A binder at this site has to cover a helical surface where acidic side chains, a histidine and small alanines lie next to arginine, lysine and phenylalanine. It must fit against the nonpolar parts without stranding the polar groups that it takes out of water. The target is a carboxymuconolactone decarboxylase family protein from Chengkuizengella, possibly a single domain of it, and the binder is a nanobody. All structures and effects on binding here are computed, not measured.

Target sequence: MSFDKGISNIKEIAGADGIHAVEAIQDLHPDIHKYIVQFGFGEIYSRSELDRKQQEMITISCLITLGDTANQLRFHFKAALNIGITPQELFGIVIHCIPYAGFPRVLNALQIAKEIIDEAN

Starting nanobody: QVQLQESGGGLVQPGGSLRLSCAASGSTSGIAFMGWYRQVPGKERELVATISTSGRTIFADSARGRFTISRGNAKNTVYLQMNNLKPEDTAVYYCWSFEGLGAYRSTWGQGTQVTVSS

Structure prediction before any mutation:
Amino acid sequence: MSFDKGISNIKEIAGADGIHAVEAIQDLHPDIHKYIVQFGFGEIYSRSELDRKQQEMITISCLITLGDTANQLRFHFKAALNIGITPQELFGIVIHCIPYAGFPRVLNALQIAKEIIDEAN
Amino acid sequence: QVQLQESGGGLVQPGGSLRLSCAASGSTSGIAFMGWYRQVPGKERELVATISTSGRTIFADSARGRFTISRGNAKNTVYLQMNNLKPEDTAVYYCWSFEGLGAYRSTWGQGTQVTVSS
């Protein structure tokens, strides 16, 4: 089922930390938790057109452009590293967004990316 | 920021029981989950059991049914009751805490040895 597939995809993409982050959402609202797991990770991330790295590059770019997404960026930067996007590639993704998202949103994202990379070392 | 202190490890015979405890101190208001991972030399750390501040639990399949995780009356303390221990449960057990939605950060204790041997 899409829910079980969503849990499996979260484990693959974001590991145990990702599972715990998503499970913490259940304490906010169980329906939101279900929609994130079942639809977001179970259905959307299960599409075959893009591989895991491509999916995370798109998600990160959308989050940077939206702004006010620091919590989601922390999750997805860590997920990107977990699936094999290198720190160099991660900085490249963020910098590539400058012409489309602007310097202020990219500078905010760069600070978060640096924090995540520094914590991993 | 968060400091973890665990205790309760030791040597036990197969079929025996141990109880591990862990207390968190420092900046603990952001902790969403606490619990236990274990590590056999040469292998990666693996989840054993975790519990949220609301009491929801996550168990590895190998621990389900034999281990119980609970929170103590003093908040930010967790206990792992391990029953019917087997030689394959031998490992270093690490207390672990996770600051969820805001910080997205984990903290590890120093580890305590559990040895199941006759």

Numbering is sequential along each chain and follows no antibody scheme. Each candidate is made from, and compared with, the template, meaning the best design so far. Mutations are always in the nanobody.

## Candidate 1: G102->D and Y104->W

In CDR3, the backbone of G102 hydrogen-bonds to target R74. Y104 lies against target D17, G18, A21, R74, F75 and K78, with hydrogen bonds to the G18 backbone and, through its own backbone, to K78.

The candidate scores below the template and is dropped. D102 only grazes target N71, while W104 keeps the packing on A21, R74 and F75 but none of the hydrogen bonds. Either mutation could be responsible.

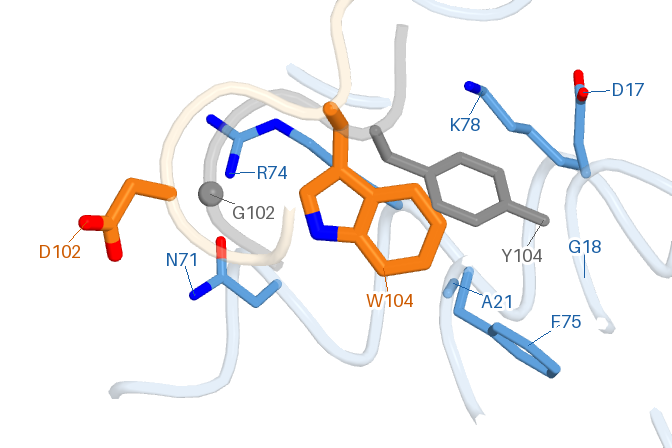
Y104->W and G102->D near target D17, G18, A21, R74, F75 and K78, with old side chains in gray, new ones in orange and target residues in blue. The close-ups each come from a single predicted structure, whose polar contacts are dashed; some don't hold up in repeat predictions, and the text doesn't count them.

## Candidate 2: Y104->N

This time the tyrosine, which spans the target from D17 and G18 to F75 and K78, is replaced alone.

Computed binding is about unchanged, and the template stays. N104 touches only target K78, through packing and side-chain and backbone hydrogen bonds, and nanobody L101 picks up target A24. These contacts may compensate for the missing ring, which appears less essential than its broad footprint suggests.

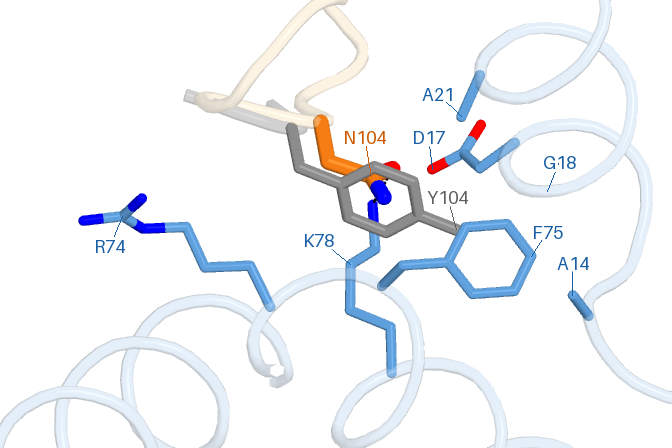
Y104->N with target residues including G18, A21, R74, F75 and K78.

## Candidate 3: F98->T

F98, in CDR3, rests on target D17, H20 and A21.

Threonine is predicted to destabilize the complex and is not kept. It hardly reaches H20, and the loop also loses the G102 bond to target R74 and the Y104 contact with target G18. The large ring probably both covers the helix and braces the loop.

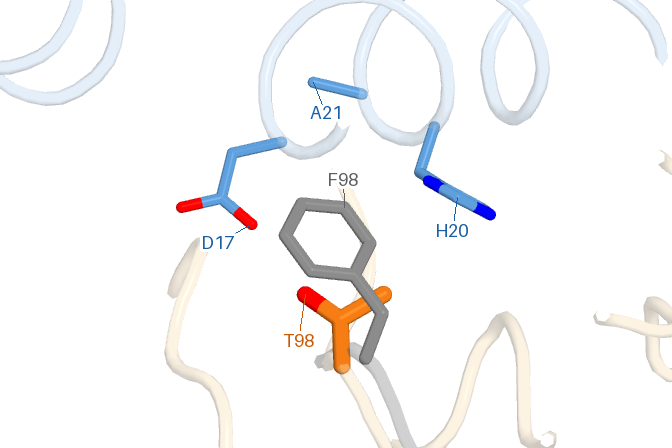
F98->T beside target D17, H20 and A21.

## Candidate 4: S52->H, W96->Q and R105->K

S52 in CDR2 just brushes target D27. In CDR3, W96 sits against target H20 and R105 forms a salt bridge with target E119.

The combination scores far below the template and is discarded. No reliable binding mode emerges, so there are no new contacts to read. Removing an indole from H20 is a plausible cost, but it is never tested alone.

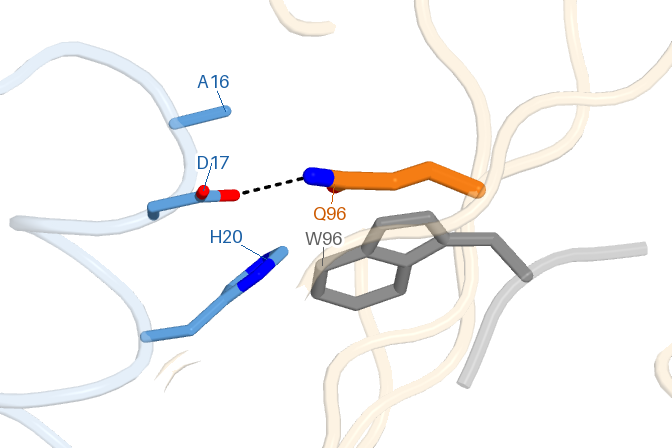
W96->Q with target A16, D17 and H20.

## Candidate 5: F98->M

The ring on target D17, H20 and A21 gives way to a flexible hydrophobic chain.

Computed binding goes down, so F98 stays. M98 reaches H20 and A21 but not D17. Nanobody Y104 gains target N71 while losing D17 and its bond to G18, and nanobody I58 leaves target E23. As with threonine, the neighbors shift, suggesting that shape matters here as well as hydrophobicity.

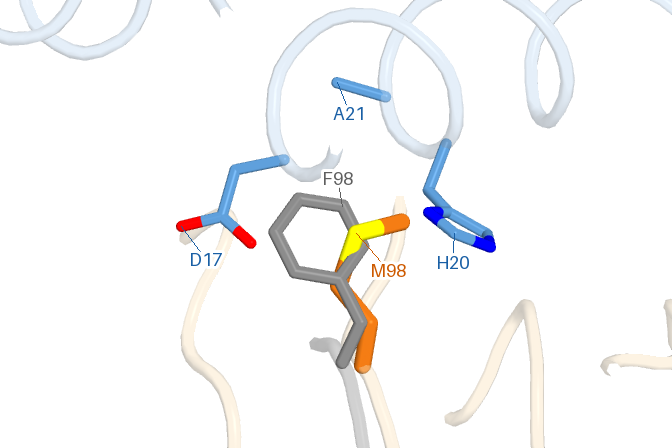
F98->M beside target D17, H20 and A21.

## Candidate 6: F98->L and Y104->F

Leucine replaces the ring over target D17, H20 and A21, and position 104 gives up its hydroxyl, where tyrosine bonds to the target G18 backbone.

This is expected to be a weaker binder and is set aside. L98 covers H20 and A21, F104 keeps only A21, R74 and F75, and nanobody G102 loses its bond to R74. The result fits the other F98 replacements, though Y104->F may contribute.

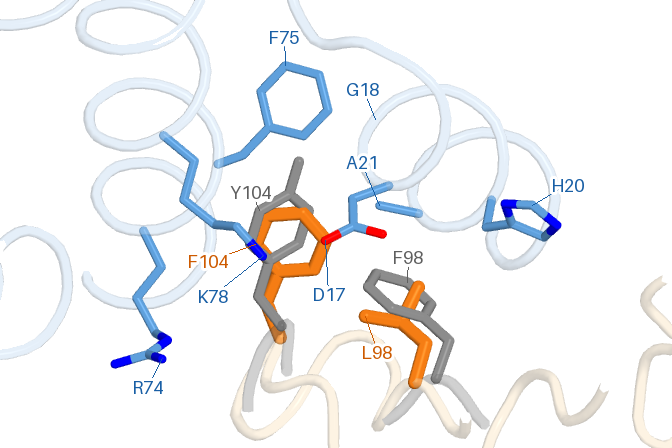
Y104->F and F98->L with target D17, G18, H20, A21, R74, F75 and K78.

## Candidate 7: S52->R and R56->Y

S52 has only a slight contact with target D27. R56, also in CDR2, forms salt bridges with target E23 and D27, hydrogen-bonds to the E23 backbone and leans on Q26.

The pair is computed to be strongly unfavorable and is dropped. The model finds no dependable placement for the nanobody. Two bulky newcomers might crowd CDR2, but no contacts are available to confirm that.

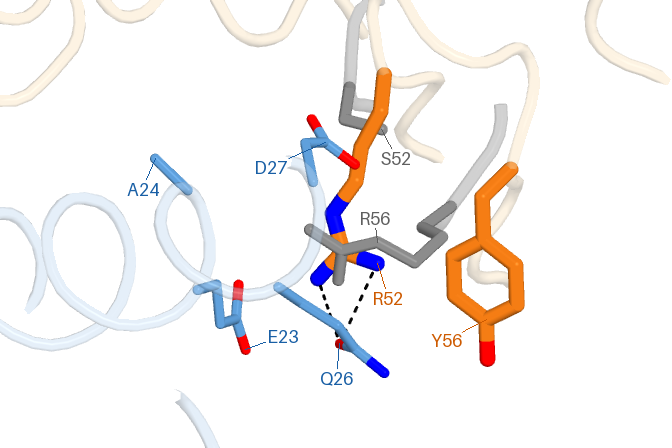
S52->R and R56->Y near target E23, A24, Q26 and D27.

## Candidate 8: F98->R, L101->S and Y104->N

Three CDR3 residues become more polar: F98 on target D17, H20 and A21, L101 on target I25 and L28, and Y104, which reaches from target D17 to K78.

Computed binding falls sharply, and the template stands. The complex has no trustworthy geometry. Since Y104->N is tolerated alone, suspicion falls on the other two mutations, or on stripping so much nonpolar surface at once.

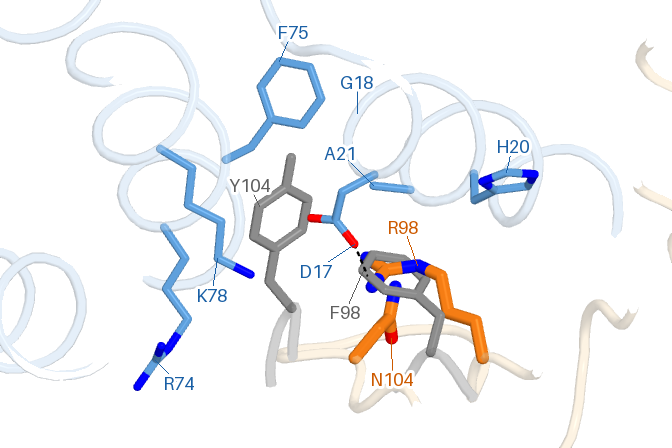
Y104->N and F98->R with target D17, G18, H20, A21, R74, F75 and K78.

## Candidate 9: T50->N

T50, in CDR2, both hydrogen-bonds to target H20 and packs against it.

This small change is predicted to destabilize the complex severely and is rejected. N50 makes no lasting target contact. Nanobody S52 gains a bond to target D27, but F33 leaves target H20 and I58 leaves target E23. Position 50 apparently needs to engage H20, and polarity alone does not ensure that.

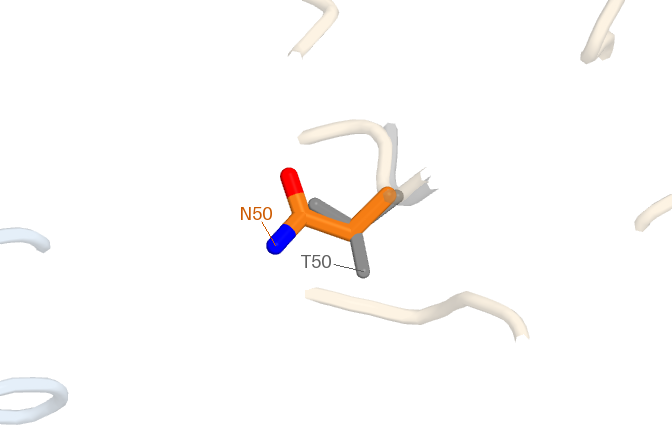
T50->N, with the old binder laid onto the new pose and no target residue close enough to draw.

## Candidate 10: R56->H

Histidine replaces the arginine that pairs with target E23 and D27, bonds to the E23 backbone and touches Q26.

The candidate scores about level with the template, which is retained. H56 keeps only the Q26 packing, and nanobody L101 gains target A21. The salt bridges may be worth little overall, as often happens when charged groups give up water to pair.

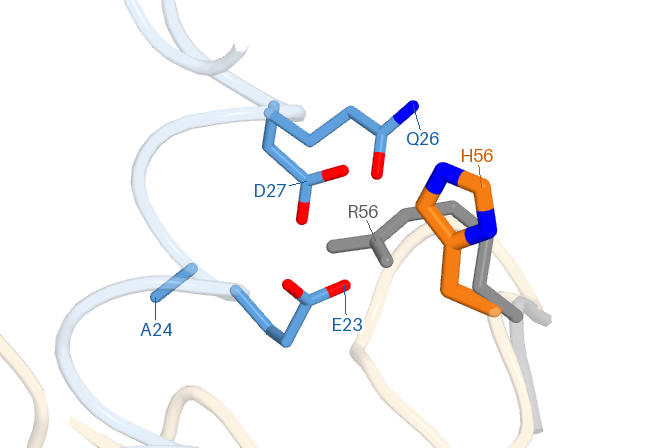
R56->H near target E23, A24, Q26 and D27.

## Candidate 11: F33->M, S54->D and Y104->V

F33 in CDR1 covers target H20, E23 and A24, and S54 in CDR2 hydrogen-bonds to target D27. Y104 lies across target G18, A21, F75 and their neighbors.

A much weaker binder is expected, and none of the mutations is kept. The nanobody's position is too uncertain to interpret. An aspartate could repel D27, and two aromatic rings are gone, but these effects cannot be separated.

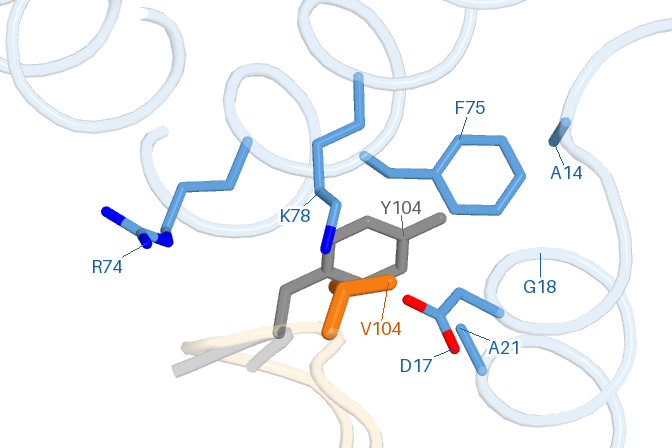
Y104->V with target residues including G18, A21, R74, F75 and K78.

## Candidate 12: T50->K and G102->P

T50 packs on and hydrogen-bonds to target H20, while G102 uses its backbone to bond to target R74.

Computed binding goes up, and this candidate becomes the template. K50 preserves both interactions with H20 and adds a salt bridge to target E23, which loses its salt bridge to nanobody R56 and its contact with I58. P102 only skims target N71 and R74. New hydrogen bonds link nanobody Y37 to H20 and S52 to target D27, and L101 now meets N71.

Unlike asparagine, lysine holds on to H20, and it also reaches an acid. Proline may stiffen the loop, so neither mutation can take sole credit.

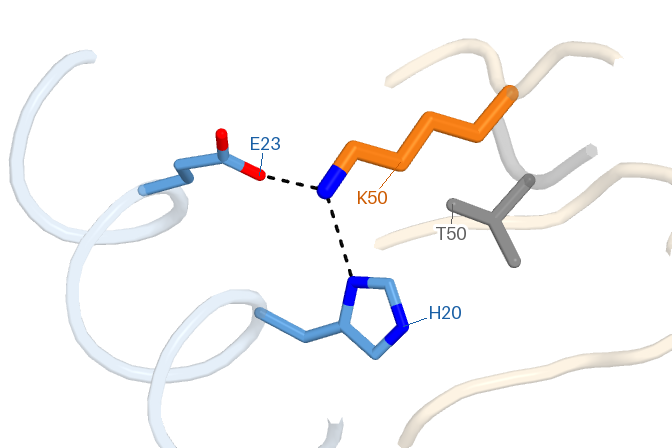
T50->K beside target H20 and E23.

## Candidate 13: A32->P

A32, in CDR1, makes only glancing contact with target A24.

Proline scores far below the template and is dropped. P32 does pack on A24, but nanobody F33 and K50 both lose their packing on target H20. The constrained backbone probably displaces the adjacent F33, trading central contacts for a peripheral one.

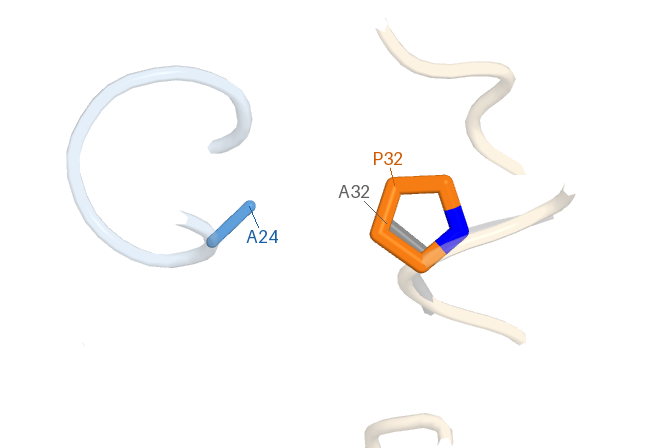
A32->P beside target A24.

## Candidate 14: L101->F

In the current template, L101 of CDR3 rests against target N71.

Phenylalanine is predicted to stabilize the complex and is carried forward. F101 keeps N71 and extends to target A21, R74 and F75, while nanobody Y104 regains packing on R74. The larger, flat side chain seems to fill space between the two helical stretches. As a single mutation, it can be credited with the gain.

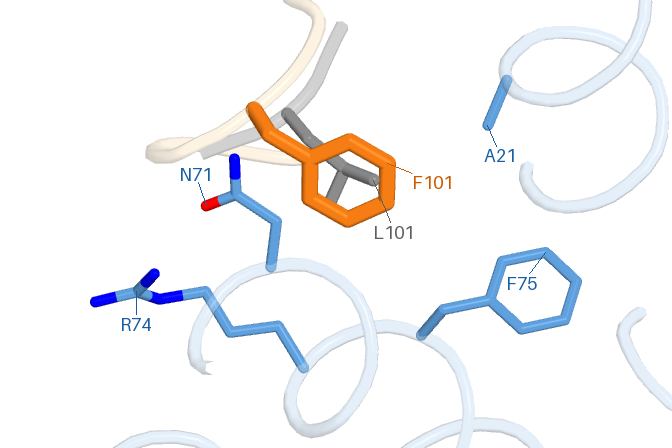
L101->F among target A21, N71, R74 and F75.

## Candidate 15: A32->K, S54->H and A103->G

A32 is in slight contact with target A24, S54 hydrogen-bonds to target D27, and A103 in CDR3 has no consistent partner.

The set is computed to be favorable, and all three mutations enter the template. K32 packs on A24, H54 packs on D27 in place of the hydrogen bond, and G103 still has no steady contact. Nanobody R105 recovers its salt bridge with target E119. Lysine may reach A24 without proline's backbone constraint, and glycine may relax CDR3, but the individual contributions are unknown.

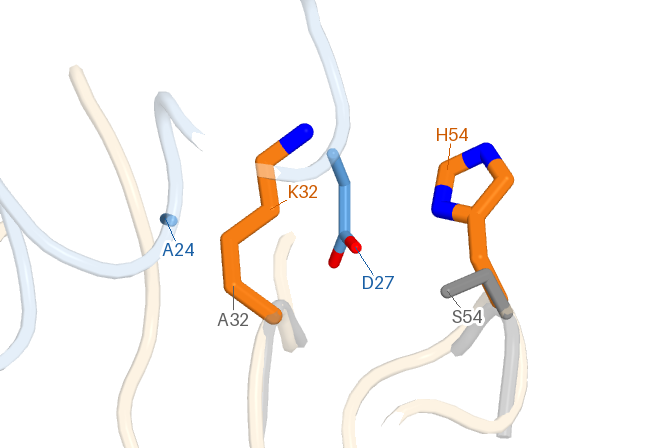
S54->H and A32->K near target A24 and D27.

## Candidate 16: S106->E

S106, in CDR3, hydrogen-bonds to target D17.

Computed binding drops steeply, so serine stays. E106 packs on and bonds to target H20, but puts a negative charge close to D17. Nanobody F33 and K50 lose their packing on H20, and Y104 leaves target G18. Charge repulsion and intrusion around H20 are the likely causes.

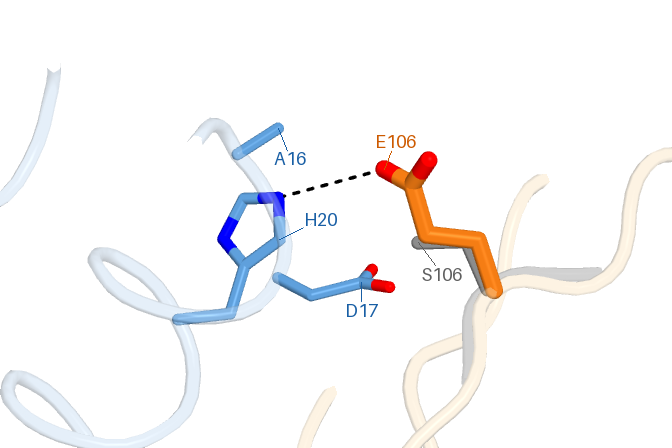
S106->E beside target A16, D17 and H20.

## What the target asks of a binder

The best design is candidate 15, which carries A32->K, T50->K, S54->H, L101->F, G102->P and A103->G. It scores far above the starting nanobody, and its interface is predicted with confidence.

Final nanobody: QVQLQESGGGLVQPGGSLRLSCAASGSTSGIKFMGWYRQVPGKERELVAKISTHGRTIFADSARGRFTISRGNAKNTVYLQMNNLKPEDTAVYYCWSFEGFPGYRSTWGQGTQVTVSS

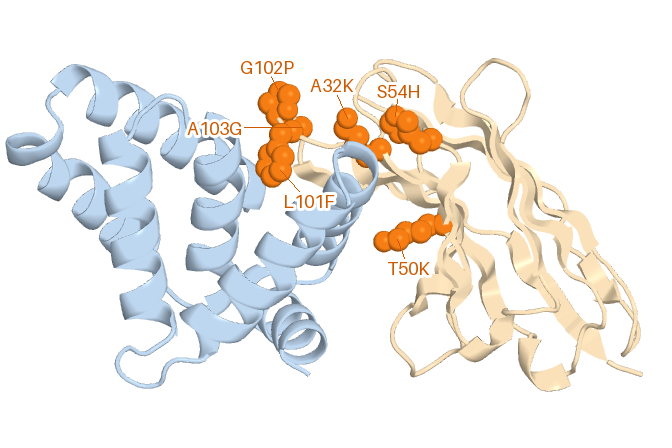
The whole final complex, with the target in pale blue, the nanobody in pale orange and side chains that differ from the start as orange spheres.

The predictions favor a binder that surrounds target H20, with aromatic packing from F33, W96 and F98 and hydrogen bonds from Y37 and K50, the lysine also pairing with target E23. Phenylalanine is preferred over every replacement tried at nanobody position 98, and over leucine at 101, where it links target A21 to N71, R74 and F75. Small hydroxyl side chains at 52 and 106 supply hydrogen bonds to target D27 and D17. There is more latitude at 56, which tolerates histidine, and at 104, which tolerates asparagine.

The predictions argue against an acid at nanobody position 106, proline at 32, asparagine at 50, and a smaller or more flexible side chain at 98. Above all, they disfavor changes that loosen the packing around target H20, even when those changes add a contact elsewhere.